A small helical binder has to solve a mixed chemical problem on this protein, a bacterial methyltransferase type 11 domain-containing protein. The site spreads over strands and loops, where exposed leucines and a methionine lie among lysines, arginines and glutamates. The binder must cover the nonpolar patches without stranding the charges around them.

Target sequence: MIIRLKYELKFHDHSLMKLHLGCGNNHKDGFVNIDWRKTGATDIVCDIRKLPYPNNSVMLIETYHAIEHLPRHDFEKALEEWYRILKPGGQLVIECPDFDEIVKNYLKGDEKQLDGIFGLQRFEGDYHLFGYNIKRLTDLLKKCGFAEVLERPPKDYHKKEWPCLRIECLKGNRKG

Starting binder, 64 residues: GLTKREKEILRQMAQLAQQINAIPDEIAVLQANDDPASEARAEELYRQNMPLFFQYQDLEDQLQ

Co-folded model of the target and the binder:
Amino acid sequence: MIIRLKYELKFHDHSLMKLHLGCGNNHKDGFVNIDWRKTGATDIVCDIRKLPYPNNSVMLIETYHAIEHLPRHDFEKALEEWYRILKPGGQLVIECPDFDEIVKNYLKGDEKQLDGIFGLQRFEGDYHLFGYNIKRLTDLLKKCGFAEVLERPPKDYHKKEWPCLRIECLKGNRKG
Amino acid sequence: GLTKREKEILRQMAQLAQQINAIPDEIAVLQANDDPASEARAEELYRQNMPLFFQYQDLEDQLQ
């Protein structure tokens, strides 16, 4: 298709709308980097629970070590918003601390794991407000309409600080 | 300036992105049907499309 060649020449990594939610100081090239705080890495300052995008407008959402900083009851609200803005079959990637593995390490005597339970607490908003494991995340994602929920090896640098988990899923179909 | 390697990675990502950008329309056509066969086909497409995202992500990681 002739159109395919024109798109290759036109776009330099802008053909997908990609969001990096809860970016903090970590800029990802090719993404719209979003955090509630203004940092050197932030492209848009807003609440990741209410994003300025229309329905079905975003292809890929990545979030790394952000969901544990949300109040317990707000994560489902965030998932509903992320589902809303994703295109059908669009991808959501989540990495966060693996609460079960952190607790196991703590009980074996590794007191540094308290940082993974409560956060490093270096500034306001750096606290962990809830813990997630694979089952709890998978159940909630499916409840919110995500499909193909798959655990994969974590990639983010936080895995050097404490055990982490990674889940990838797609915007599935909601009936009704 | 981008290196030759970075330019080639971006070209490959653009090719994958065209395939990924076709996914929403394929799903929407199946979702417009109200029958179990179309729903089963959509679920199969989700599984078939996961490797496209994996490949795209692997290339993107090389740029970061």

All structures and affinities here are predictions, and none has been checked by experiment. Mutations are always in the binder, and each variant is compared with the parent, the best design up to that point.

Y46L, in helix 2, is expected to enhance affinity. The tyrosine lies across target G89, A147, E148, L170 and G172 and hydrogen-bonds to the backbone of target N173. Leucine keeps only the contact with L170. A compact aliphatic group may sit more comfortably against that leucine, though the lost contacts do not themselves explain a gain. This variant becomes the parent.

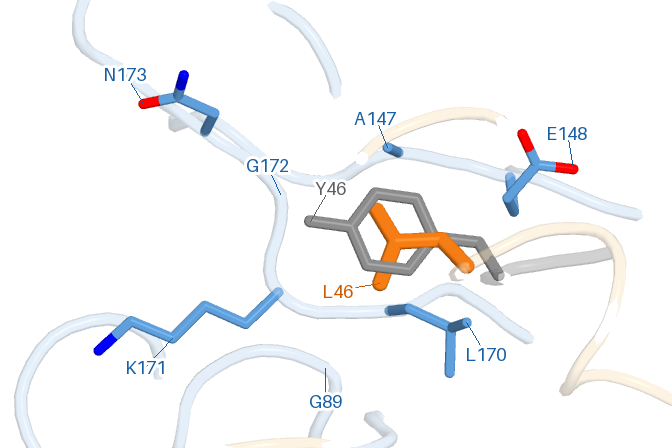
Y46L beside target E148, L170 and N173, with the old side chain gray, the new one orange and target residues blue. Each close-up shows one of several predicted models, with close polar atoms joined by dashes; only those that persist from model to model count as bonds in the text.

A14D with I23V is predicted to bind more weakly. Binder A14 rests against target F11, whereas aspartate only grazes target D13 and H14. Valine loses the isoleucine's faint contact with target P88 and G89. Trading a nonpolar contact for a carboxylate near another acid could be costly, but the two mutations cannot be separated.

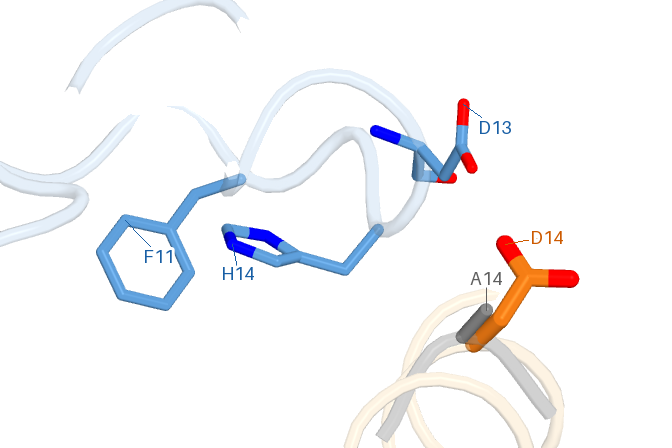
A14D with target F11, D13 and H14.

With P24Q, predicted affinity is lower. The proline in helix 1 nestles against target M59, K87 and P88. Glutamine retains only K87, and the binder settles differently on the target. New hydrogen bonds from binder N21 and N49 apparently do not replace the fit of the small, rigid ring.

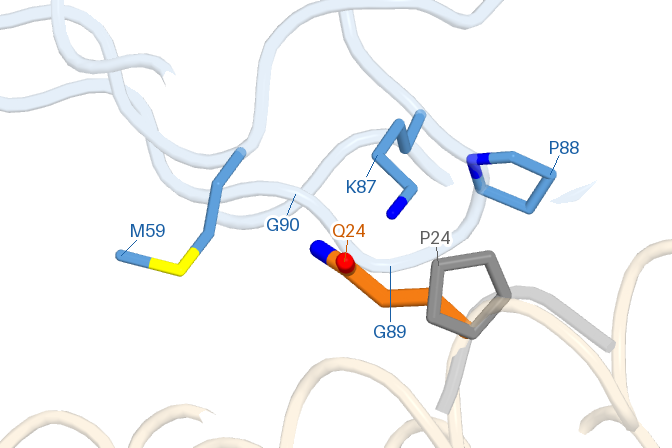
P24Q with target M59, K87 and P88.

A17E with Q31Y leaves predicted affinity about the same. Glutamate keeps the alanine's contact with target L16 but loses S15. At position 31, a glutamine that hardly reaches target N173 gives way to a tyrosine that lies against G172 and N173 and hydrogen-bonds to the latter's backbone. The effects may cancel, or both may be small. The parent stays.

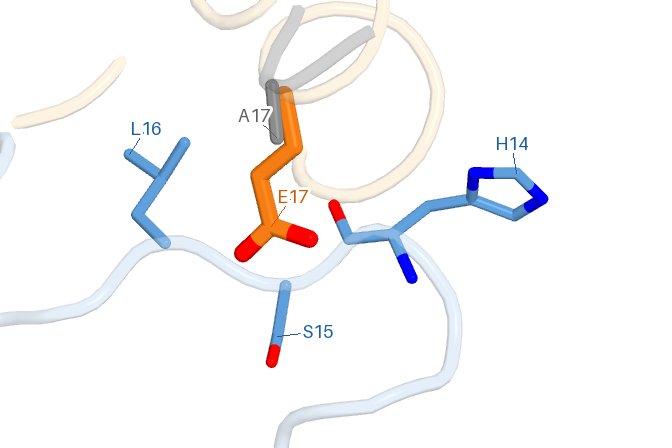
A17E with target H14, S15 and L16.

L10K is predicted to be tolerated, with no clear change. The leucine touches R4, Y7 and E8 in a target helix, while lysine finds no lasting partner. This patch seems to contribute little, and the mutation is not kept.

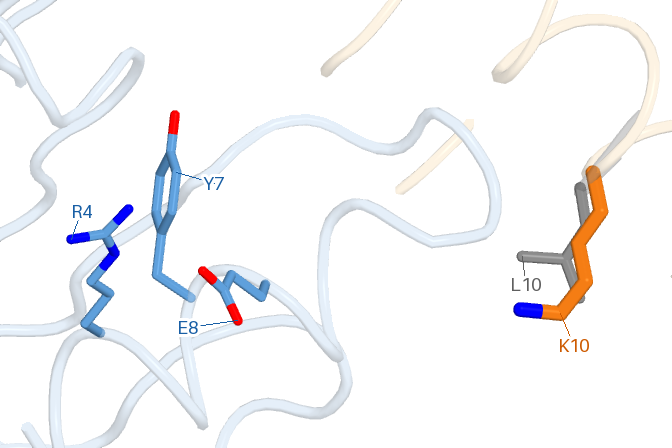
L10K with target R4, Y7 and E8.

A14Y with Q57E is expected to reduce affinity sharply. Tyrosine meets target H14 instead of F11. Glutamate gives up the glutamine's hydrogen bond to target Q91 and forms salt bridges with target K155 and R166, but it also sits near target E168, and the binder moves. Repulsion between acids, the added bulk at position 14, or both may be responsible. New salt bridges are no guarantee of a better interface.

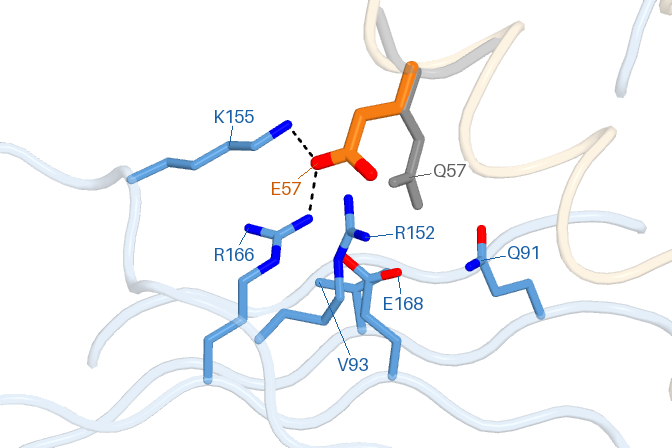
Q57E with target Q91, K155, R166 and E168.

Y56V is predicted to be damaging. The tyrosine in helix 2 lies against target L16 and K18 and hydrogen-bonds to the lysine, while valine holds neither. The likely lesson is that this spot needs reach: a ring can cover the leucine and the lysine's hydrocarbon stem while a hydroxyl meets the charged tip.

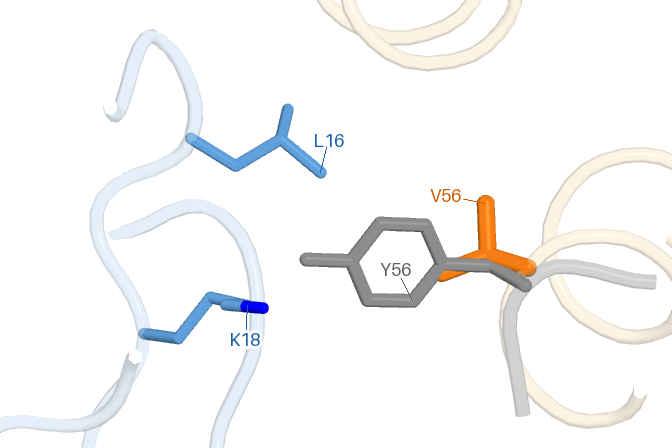
Y56V with target L16 and K18.

Q31S has little effect on predicted affinity. Serine turns the glutamine's marginal contact with target N173 into a hydrogen bond. An exposed bond like this may gain little over bonding to water, and the parent is unchanged.

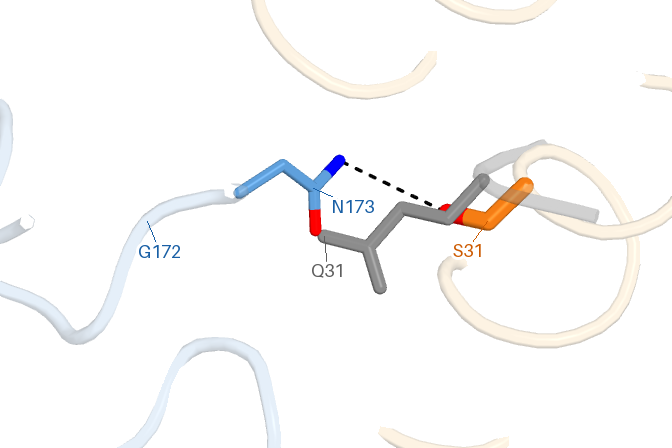
Q31S with target G172 and N173.

For Q18E with Q57D, predicted affinity is lower. Binder position 18 loosens its contact with target H14. Aspartate at 57 loses the bond to target Q91 and pairs with target K155, but lies near target E62. Both acids tried at 57 thus meet a target acid as well as a base. That suggests a poor setting for negative charge, although each comes with a second mutation.

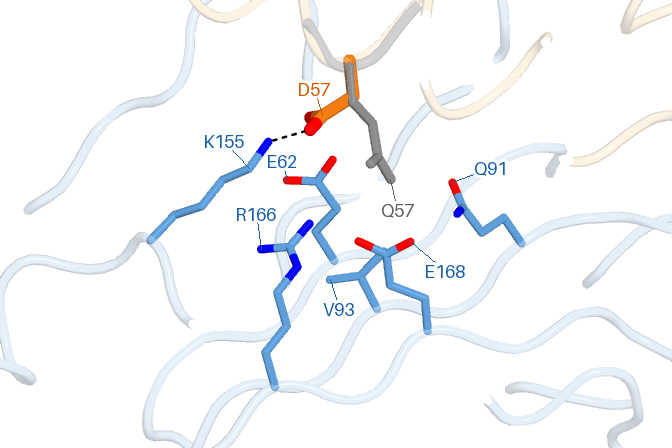
Q57D with target E62, Q91 and K155.

K7Y with A17Q is predicted to bind more weakly. The new tyrosine keeps the lysine's contact with target Y7 and adds F11. The glutamine keeps target L16, loses S15 and hydrogen-bonds to H12. Farther away, binder Y56, E60 and Q64 lose contacts with target K18, F31 and D29, respectively. The local gains may come at the expense of helix 2, but neither mutation can be singled out.

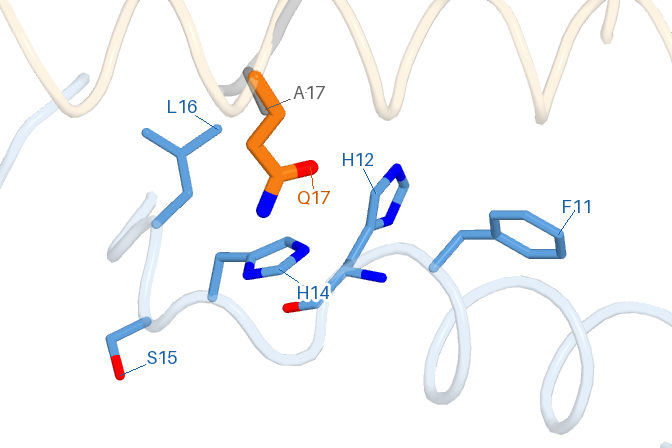
A17Q with target H12, S15 and L16.

N21H with I23Y is expected to reduce affinity greatly. Binder N21 hydrogen-bonds to the backbone of target S15, whereas histidine merely brushes S15 and M59. Tyrosine at 23 makes no consistent contact, and the binder is repositioned. Losing a well-placed amide is a plausible cause, though the bulk at 23 may contribute.

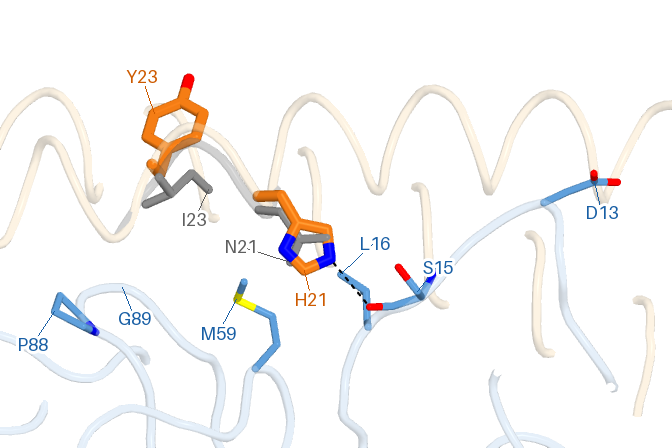
N21H and I23Y with target S15, M59, P88 and G89.

With L2K, predicted affinity is essentially unchanged. The leucine near the binder's N terminus touches target I3, R4 and Y7, and lysine lets go of them. Contacts from this end of the binder disappear in both neutral and unfavorable variants, so they appear peripheral. The parent stays.

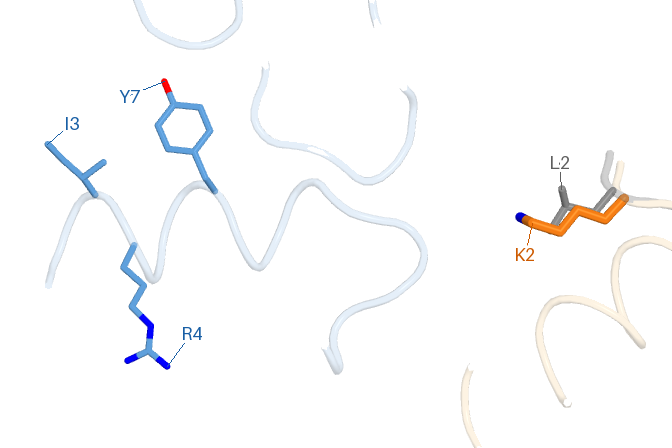
L2K with target I3, R4 and Y7.

Q64R is predicted to be tolerated, without benefit. The C-terminal glutamine hydrogen-bonds to the backbone of target D29. Arginine loses that bond and approaches the positive charge of target K28. A mobile, solvated chain end can probably absorb both changes. The mutation is not carried forward.

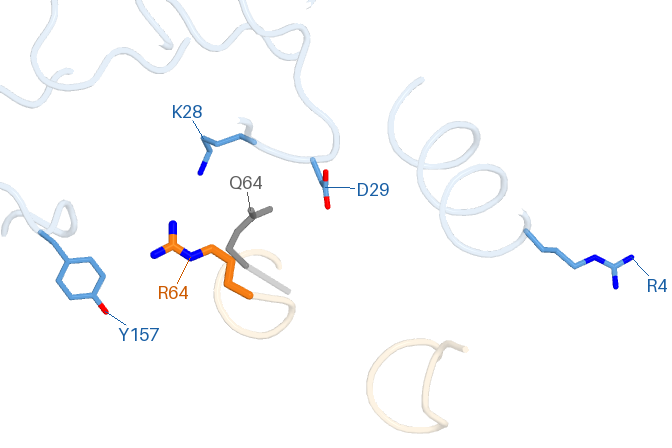
Q64R with target K28 and D29.

L46F is predicted to be severely damaging. The parent's leucine contacts target L170, but the variant cannot be placed reliably on the target, so its contacts are unknown. Ring size alone is an incomplete explanation, since the starting tyrosine is accommodated. Its hydroxyl, able to bond to the backbone of target N173, may make a ring workable here, while leucine needs no such help.

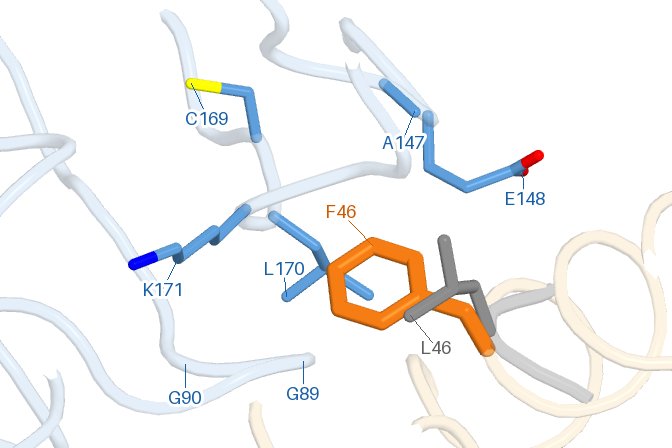
L46F, laid onto the parent's pose, with target G89, E148 and L170.

Q57M leaves predicted affinity roughly where it is. Methionine lies against target Q91 instead of hydrogen-bonding to it, and the parent is retained. The bond therefore looks dispensable, and its loss alone is unlikely to explain the variants carrying an acid at 57.

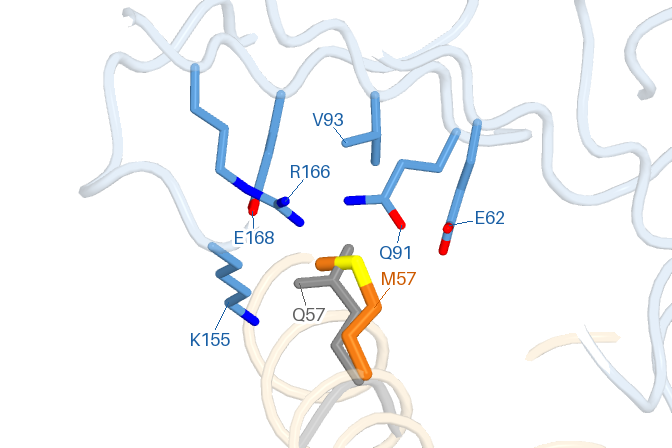
Q57M with target E62, Q91 and E168.

I23K with Q31Y is predicted to bind more tightly. Tyrosine again lies along target G172 and N173 and bonds to the N173 backbone, where glutamine scarcely reaches. Lysine at 23 has no persistent target contact and may simply suit an exposed position better than isoleucine. Binder F53 gains target G90, while binder P24 loses target P88. Q31Y gives no net gain alongside A17E and is never tried alone, so the credit belongs to the pair. Both mutations enter the parent.

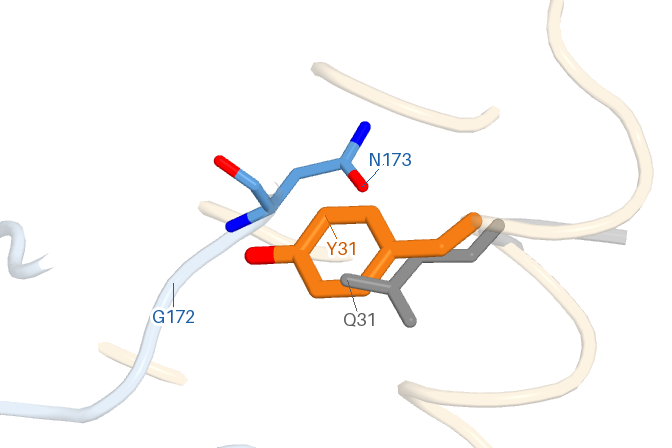
Q31Y with target G172 and N173.

L10K, on this new parent, again makes little difference to predicted affinity. The leucine's contacts with target R4, Y7 and E8 vanish, while binder Q18 and N21 gain hydrogen bonds to the backbone of target D13. Helix 1 seems able to rearrange these contacts at little cost. Leucine is retained.

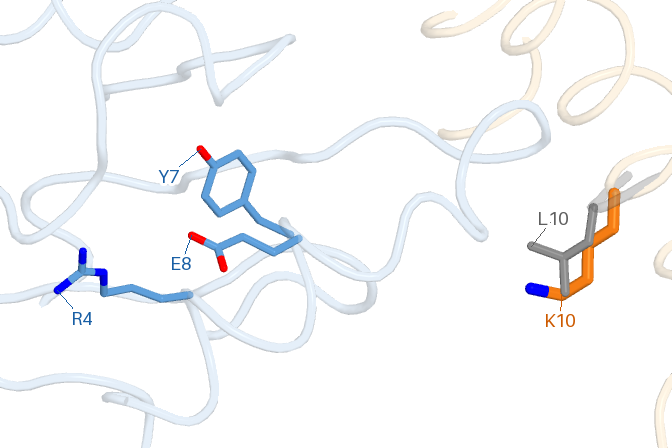
L10K in the new parent, with target R4, Y7 and E8.

The best design overall carries I23K, Q31Y and Y46L. Its interface is modelled with confidence, and its predicted affinity is far higher than that of the starting binder.

Final binder: GLTKREKEILRQMAQLAQQINAKPDEIAVLYANDDPASEARAEELLRQNMPLFFQYQDLEDQLQ

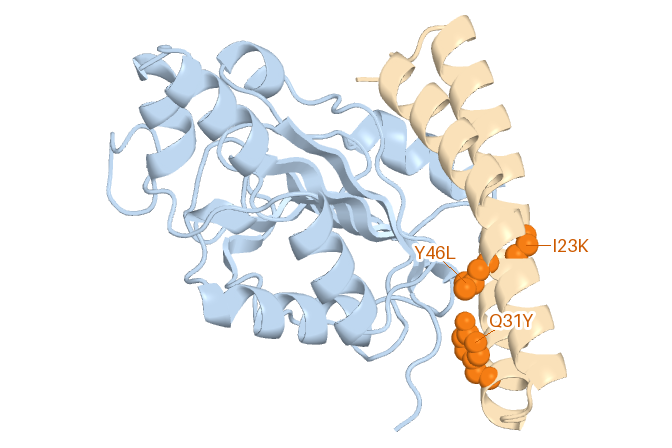
The final complex, with the target pale blue, the binder pale orange and side chains that differ from the start shown as orange spheres.

The predictions favor a binder that covers the target's L16, M59 and L170 with well-fitted nonpolar groups and places polar groups around them. In helix 2, that means leucine at 46 against target L170 and tyrosine at 56 across target L16 and K18. In helix 1, it means proline at 24 against target M59 and K87, and probably asparagine at 21 for the target S15 backbone. Tyrosine at 31, reaching the target N173 backbone, is favored together with lysine at 23. Binder I20, M50 and F53 fill out the modelled nonpolar core, while binder E60 and D61 pair with target K18 and K155, though none of these is varied.

Binder positions 2, 10 and 64 tolerate the basic residues tried, and 57 accepts neutral glutamine or methionine. The predictions argue against phenylalanine at 46, a short valine at 56 and glutamine at 24. More tentatively, because the evidence comes from paired mutations, they also disfavor an acid at 57, histidine at 21, and charge or bulk in place of the alanine at 14.